Target, the HicA toxin of a Nitrosomonas nitrosa toxin-antitoxin system: MLQSWHHDTPEKYIDPLLVTEYSYTMNKADKLIEKLRNSPNGIGFTDFEAALARLGWKFDRQSGSHRLWISPKGARLPLQANGPKAKGYQVKQFLKIYDQEEKI

Starting minibinder, 74 residues: QSIYADLAEDLDDEDYYDLIEDAYYLQQDIAEIAEGFDDEDADDFEYLIAQYQELLPILLIAAKKIKKKKKKAA

Predicted complex (target, then binder):
């Protein structure tokens, strides 16, 4: 009867797997990604663009209120700079791209 | 490129309102480029048009969800 080990932690199993994955460089970007997964509506627009820059994304151009960012692998993410907060759906778009590119 | 279409199933109500607002401003951005269009603007124009075309199906979904929301709230 050893089923507790599989979904053991109440929220997350963190110990050796997290350490093995990439513990050398706990940085602001890694913490920010985890924060975005938990609360996509909880980041300021400027902070969100700073996170993109830290992850190697490049700002490409602005056309009106539309700011285009390019991922390290060439994916395009247009951001709408309308207000102090990043829009939750754009954060969710980023996370989908980020997860796809990290799985390589 | 079609990340708007992939997102439609994951969006909440706040996301739909944000998408509608984004579509409004995207239309404005396209109009501004079209008014001053030259060869250097061609890539931006094509890019924004493509984004607008990707947004249209999501806008239809958002409109349905807003109508449904009003019915429920009223």
């Amino acid at each position: 009867m050893l089923q507790s080990w599989h979904h053991d932690t109440p929220e997350k199993y963190i110990d050796p797997l997290l350490v093995t994955e990439y513990s050398y460089t706990m940085n602001k970007a890694d913490k920010l990604i985890e924060k975005l997964r938990n609360s996509p509506n909880g980041i300021g627009f400027t902070d969100f663009e700073a996170a993109l820059a830290r992850l190697g994304w490049k700002f490409d151009r602005q056309s009106g209120s539309h700011r285009l960012w390019i991922s390290p692998k060439g994916a395009r993410l247009p951001l709408q700079a309308n207000g102090p907060k990043a829009k939750g759906y754009q954060v969710k778009q980023f996370l989908k791209i980020y997860d796809q590119e990290e799985k390589i | 490129q079609s990340i708007y279409a992939d997102l439609a199933e994951d969006l909440d109500d706040e996301d739909y309102y944000d998408l509608i607002e984004d579509a409004y401003y995207l239309q404005q951005d396209i109009a501004e480029i079209a008014e001053g269009f030259d060869d250097e603007d061609a890539d931006d124009f094509e890019y924004l048009i493509a984004q607008y075309q990707e947004l249209l199906p999501i806008l239809l979904i958002a409109a349905k969800k807003i109508k449904k929301k009003k019915k429920k709230a009223a």

The target site spans a helical stretch (G88 to Q100), strands (including R61, S63, H66, L68, R76, P78 and Q80) and loops (N41, G64, S65 and K87). It mixes basic and polar side chains with hydrophobic ones. The starting binder cannot be placed on it reliably. All structures and binding effects here are computed estimates, not measurements. Mutations always refer to the binder.

## Candidate 1: L19F, D22F

L19F and D22F together lower predicted affinity. Both put aromatic rings on helix 2, and one removes a negative charge. Neither version docks convincingly, so contacts offer no explanation.

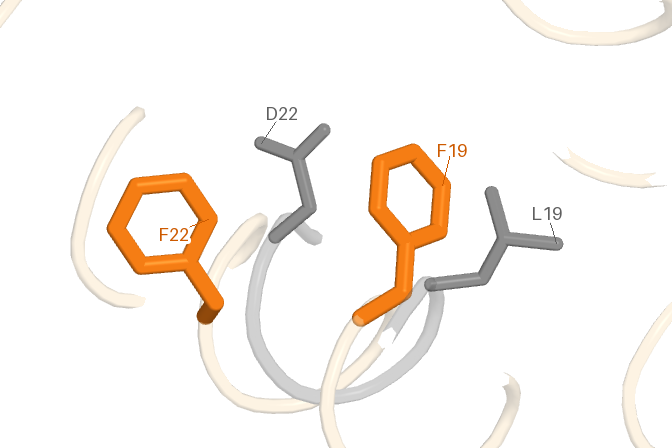
L19F and D22F, with the old binder laid onto the new pose and no target residue near enough to draw (in close-ups, old side chains are gray, new ones orange and target residues blue). Only one of the repeated predictions is pictured each time, with dashes for its possible hydrogen bonds; the text goes by what most predictions agree on, which may be fewer bonds.

## Candidate 2: Y25F, L48M

The pair Y25F and L48M is expected to hurt. Helix 2 loses a hydroxyl and helix 3 gains a more flexible side chain, but the placement remains too uncertain to interpret.

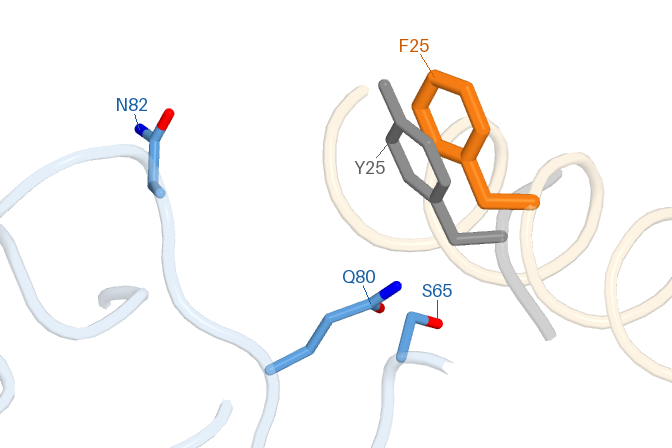
Y25F with target S65, Q80 and N82.

## Candidate 3: L7Y, D29T

With L7Y and D29T, computed binding goes down. Enlarging a helix 1 residue and removing a helix 2 acid still yields no dependable pose. The starting sequence remains the best design so far.

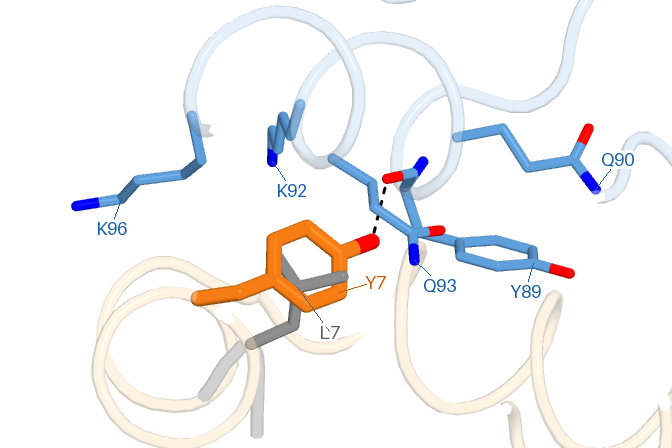
L7Y with target Y89, Q90, K92, Q93 and K96.

## Candidate 4: I3F, L26Y, Y47M

I3F, L26Y and Y47M bring a predicted gain and are carried forward. The binder now has a defined pose. F3 in helix 1 lies against target Q93, K96, I97 and Q100, Y26 in helix 2 meets target H66, and M47 in helix 3 rests on target R61, S63 and L68. Rings and a flexible methionine plausibly suit these hydrophobic groups and the carbon stems of the polar residues, though their individual contributions are unknown.

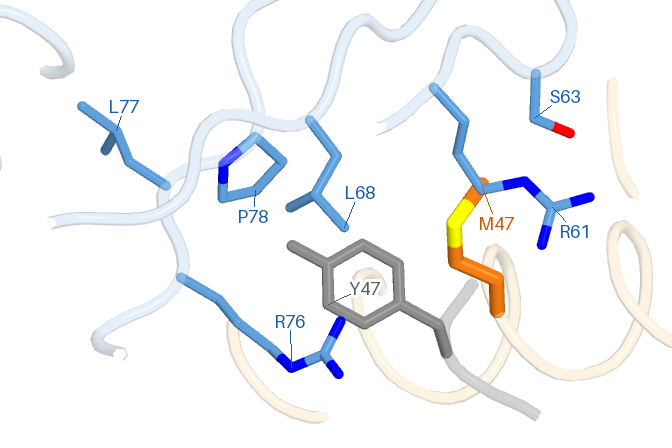
Y47M with target R61, S63, L68, R76, L77 and P78.

## Candidate 5: D10K, L48Q

D10K with L48Q produces a large predicted loss. Binder D10 in helix 1 had a salt bridge to target K96 and a backbone hydrogen bond with K92, while L48 lay against target S63. The reliable pose now disappears. Placing lysine beside target lysines probably causes repulsion, although making position 48 polar may also matter.

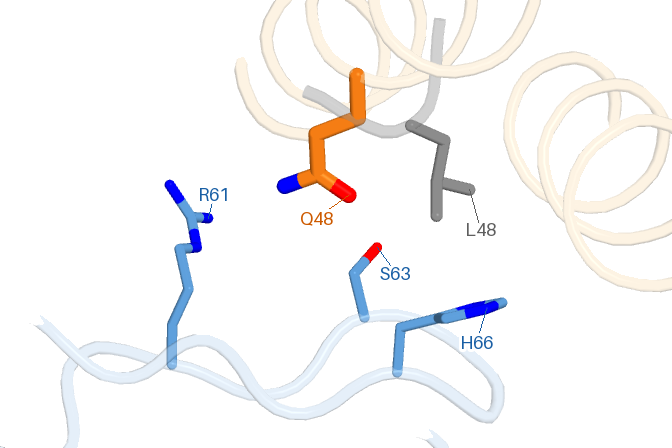
L48Q, laid onto the earlier pose, with target R61, S63 and H66.

## Candidate 6: D43P, A50Q

D43P and A50Q are predicted to stabilize the complex, and both are kept. Within helix 3, position 43 only grazes target R61 before and after, and position 50 has no persistent partner. Binder M47 and L48, however, gain contact with target H66, suggesting an indirect benefit from a reseated helix.

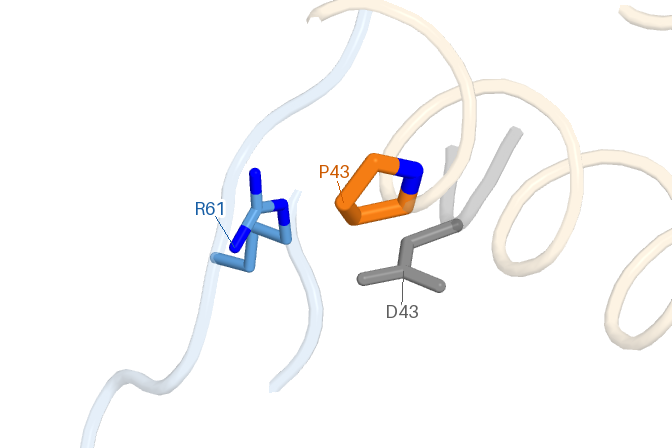
D43P with target R61.

## Candidate 7: E14D, Q51D

Computed binding goes up with E14D and Q51D, giving a new best design so far. Binder D51 in helix 3 retains glutamine's contact with target P78 and adds a salt bridge to R76. Position 14 in helix 2 merely loses a faint contact with target N41. The charge pair is a plausible, but not isolated, cause.

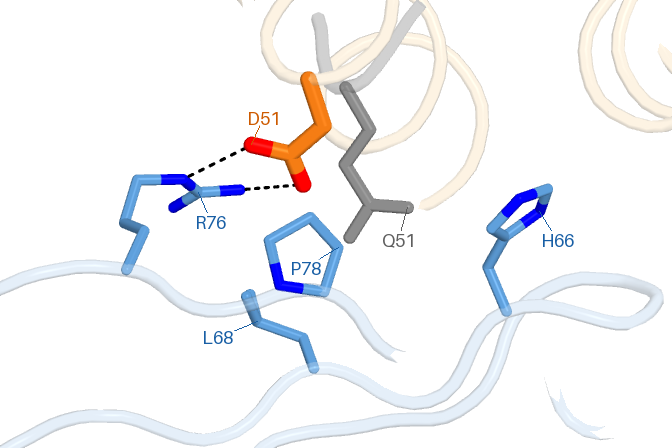
Q51D with target H66, L68, R76 and P78.

## Candidate 8: D29E, D44N, L55T

Predicted affinity is lower with D29E, D44N and L55T. In helix 3, N44 loses the salt bridge to target R61, and the smaller T55 no longer reaches target Y89. In helix 2, E29 keeps a hydrogen bond to target H66 but trades G64 and S65 for S63. Binder D22 also gives up hydrogen bonds to target H66 and Q90. New salt bridges, from binder D22 to target K87 and binder E54 to target R76, apparently do not compensate.

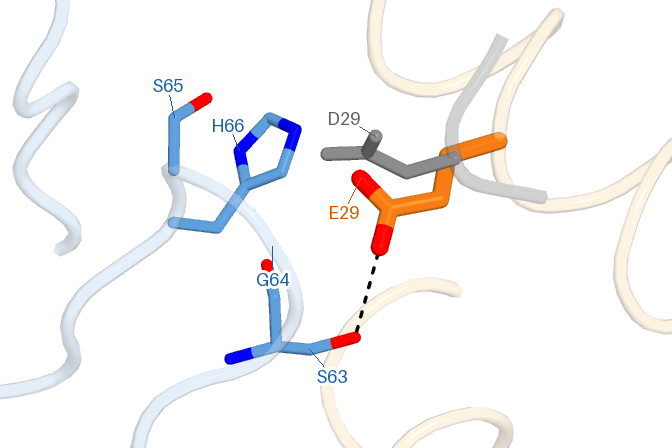
D29E with target S63, G64, S65 and H66.

## Candidate 9: L11F, D12E

L11F and D12E are predicted to destabilize the complex. These enlarged loop residues find no new partners: position 11 still lies on target Y89, and position 12 still brushes K92. Binder M47 loses contact with target S63, but the contacts do not clearly explain the result.

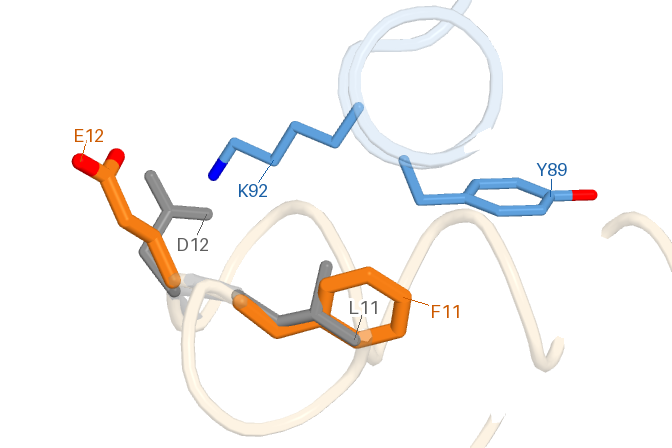
L11F and D12E with target Y89 and K92.

## Candidate 10: L19I, Y25S

L19I and Y25S are expected to help and join the best design so far. In helix 2, isoleucine preserves leucine's contact with target Y89. Where Y25 leaned on target Q80 and N82, serine hydrogen-bonds to S65 and Q80, so a small hydroxyl may fit this polar patch better than a ring. Elsewhere, binder D44 gains a backbone hydrogen bond with target S63, while D22 loses contact with target Q80.

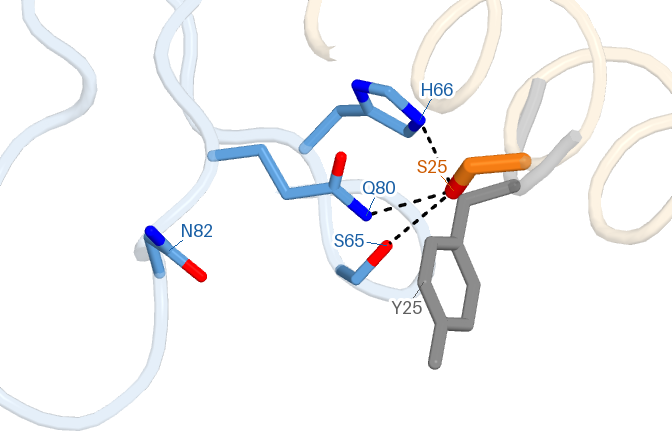
Y25S with target S65, H66, Q80 and N82.

## Candidate 11: L7F, P43N

With L7F and P43N, computed binding goes down sharply. F7 touches target K92, Q93 and K96 just as leucine did, and N43 stays marginal to R61. Nearby binder F3 loses target Q93, which may indicate crowding, but so small a change hardly accounts for the drop.

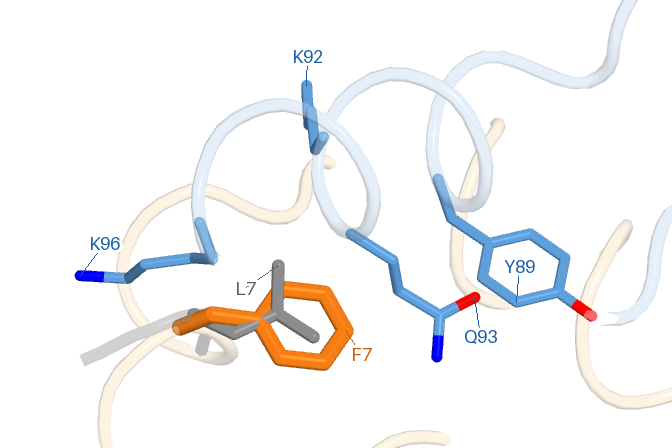
L7F with target Y89, K92, Q93 and K96.

## Candidate 12: D29E, I58L

D29E and I58L raise predicted affinity and are retained. The longer E29 keeps aspartate's contacts with target G64 and S65 and adds a hydrogen bond to H66. L58 in helix 3 now grazes target Y89 and Q93. Binder D22 regains target Q80, while D44 loses its backbone bond with target S63. D29E also appeared in candidate 8, so its effect may depend on its surroundings, or the accompanying mutations may decide both outcomes.

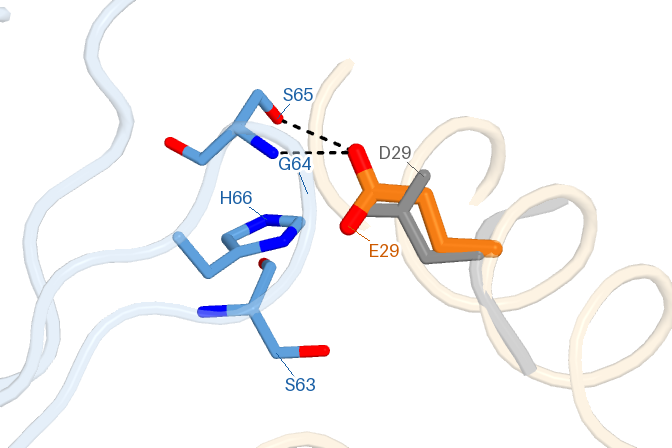
D29E with target S63, G64, S65 and H66.

## Candidate 13: P43D, L55T

P43D plus L55T gives a predicted loss. D43 forms a salt bridge with target R61, but T55 loses target Y89, and binder S25 shifts its hydrogen bond from target S65 to H66. Both candidates containing L55T lose the Y89 contact and fare worse, suggesting that leucine's hydrophobic reach matters.

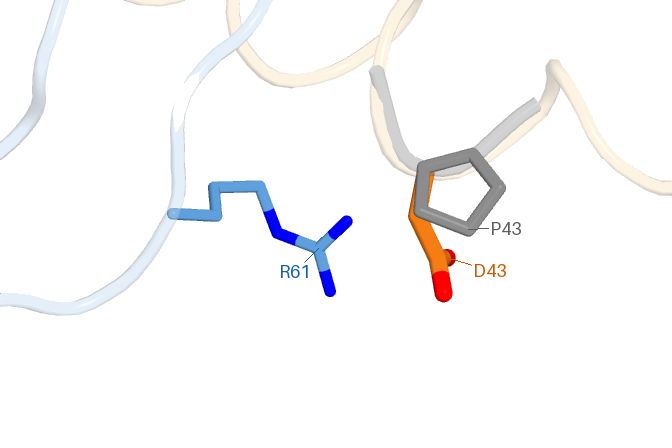
P43D with target R61.

## Candidate 14: L7V, E21V

L7V and E21V are expected to hurt. The shorter V7 keeps target Q93 and K96 but loses K92. V21 in helix 2 drops a faint contact with target K87, and binder S25 loses its bond to target S65. Together with candidate 11, this hints that leucine is well sized for position 7, although neither tests it alone.

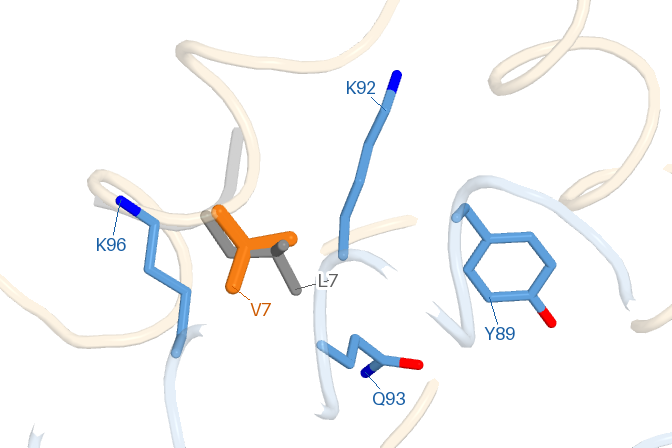
L7V with target Y89, K92, Q93 and K96.

## Candidate 15: D10W, I19E, L58S

Predicted affinity is far lower with D10W, I19E and L58S. The binder no longer docks reliably. It loses the acid that paired with target K96, gains a charge where I19 lay against target Y89, and turns the peripheral L58 polar. Any could contribute, though removing D10 also accompanied the lost pose in candidate 5.

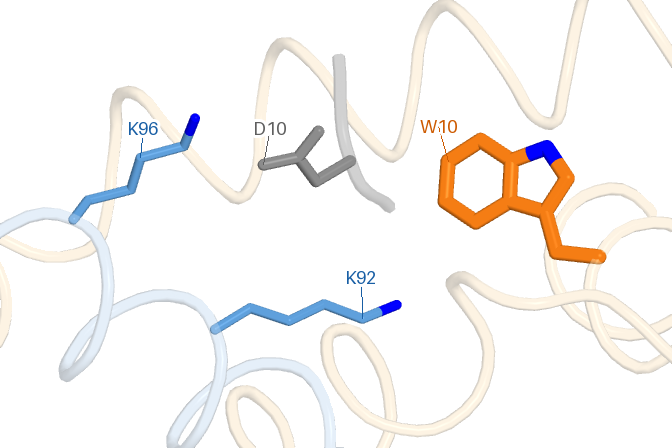
D10W, laid onto the earlier pose, with target K92 and K96.

## Candidate 16: D15E, I49L

D15E and I49L leave computed binding about the same and are not adopted. E15 in helix 2 keeps the salt bridge to target K92 and contact with Y89. It exchanges a hydrogen bond to the Y89 backbone for one to N41, and adds packing with G88 and K92. Position 49 stays off the interface, while binder L55 loses target Y89, so gains and losses may cancel.

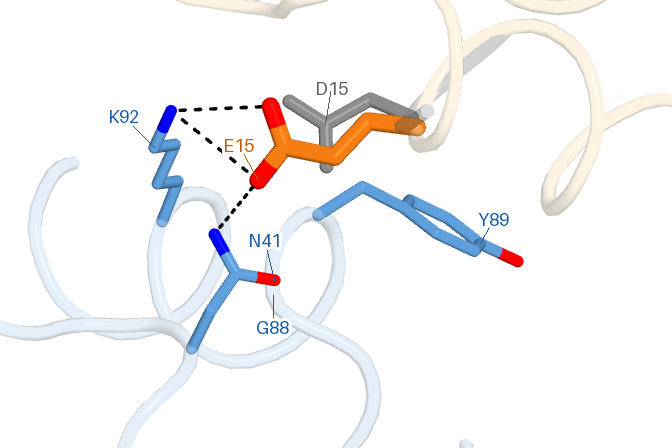
D15E with target N41, G88, Y89 and K92.

## Candidate 17: P43D, D51N

P43D and D51N make little predicted difference, so the best design so far stands. D43 only skims target R61, as proline did. N51 keeps target P78 and replaces the R76 salt bridge with a hydrogen bond. Binder E54 now pairs with target R76, possibly making up for the missing charge.

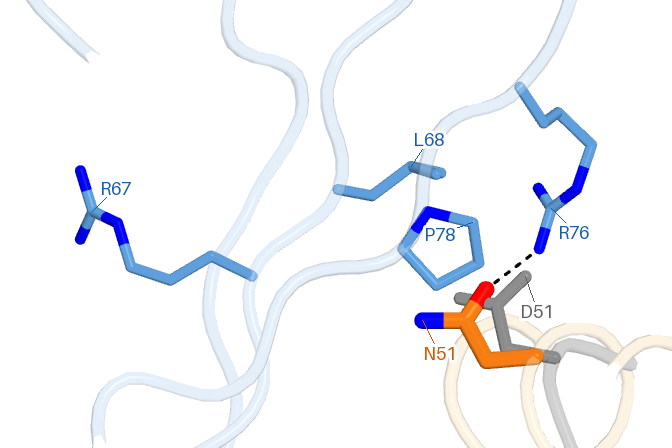
D51N with target R67, L68, R76 and P78.

## Final design

Candidate 12 is the best overall, with a confidently modelled interface and much higher predicted affinity than the start. It carries I3F, E14D, L19I, Y25S, L26Y, D29E, D43P, Y47M, A50Q, Q51D and I58L.

Final sequence: QSFYADLAEDLDDDDYYDIIEDAYSYQQEIAEIAEGFDDEDAPDFEMLIQDYQELLPLLLIAAKKIKKKKKKAA

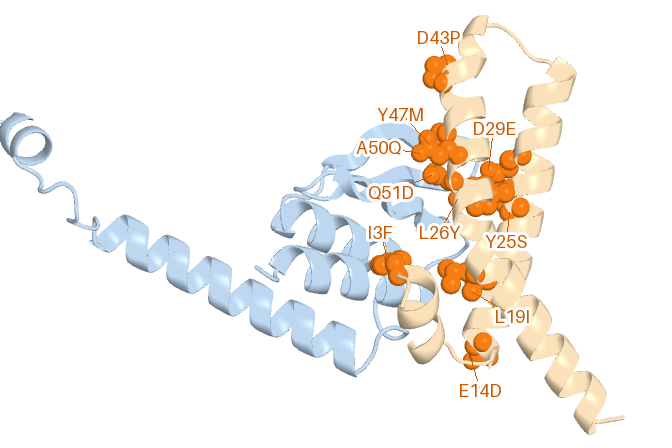
The final complex, with the target pale blue, the binder pale orange and side chains that differ from the start as orange spheres.

## What the target favors

The predictions favor hydrophobic contacts bordered by acids, although no mutation was tested alone. Binder F3 and a medium-sized L7 lie along the target helix around Q93 and K96. Aliphatic L11, I19 and L55 surround target Y89, while Y26, M47 and L48 gather at target H66.

Among the acids, binder D10 pairs with target K96, D15 with K92, D44 with R61 and D51 with R76. Glutamate appears tolerated at position 15, as does asparagine at 51 when E54 engages R76. Hydrogen-bonding side chains suit the polar middle of the site: binder D22 meets target H66, Y89 and Q90, S25 meets S65 and Q80, and E29 meets S65 and H66.

The predictions argue against removing the acid at binder position 10, resizing L7, or putting polar residues at 19 and 55. An added salt bridge does not guarantee a predicted gain when existing contacts are lost.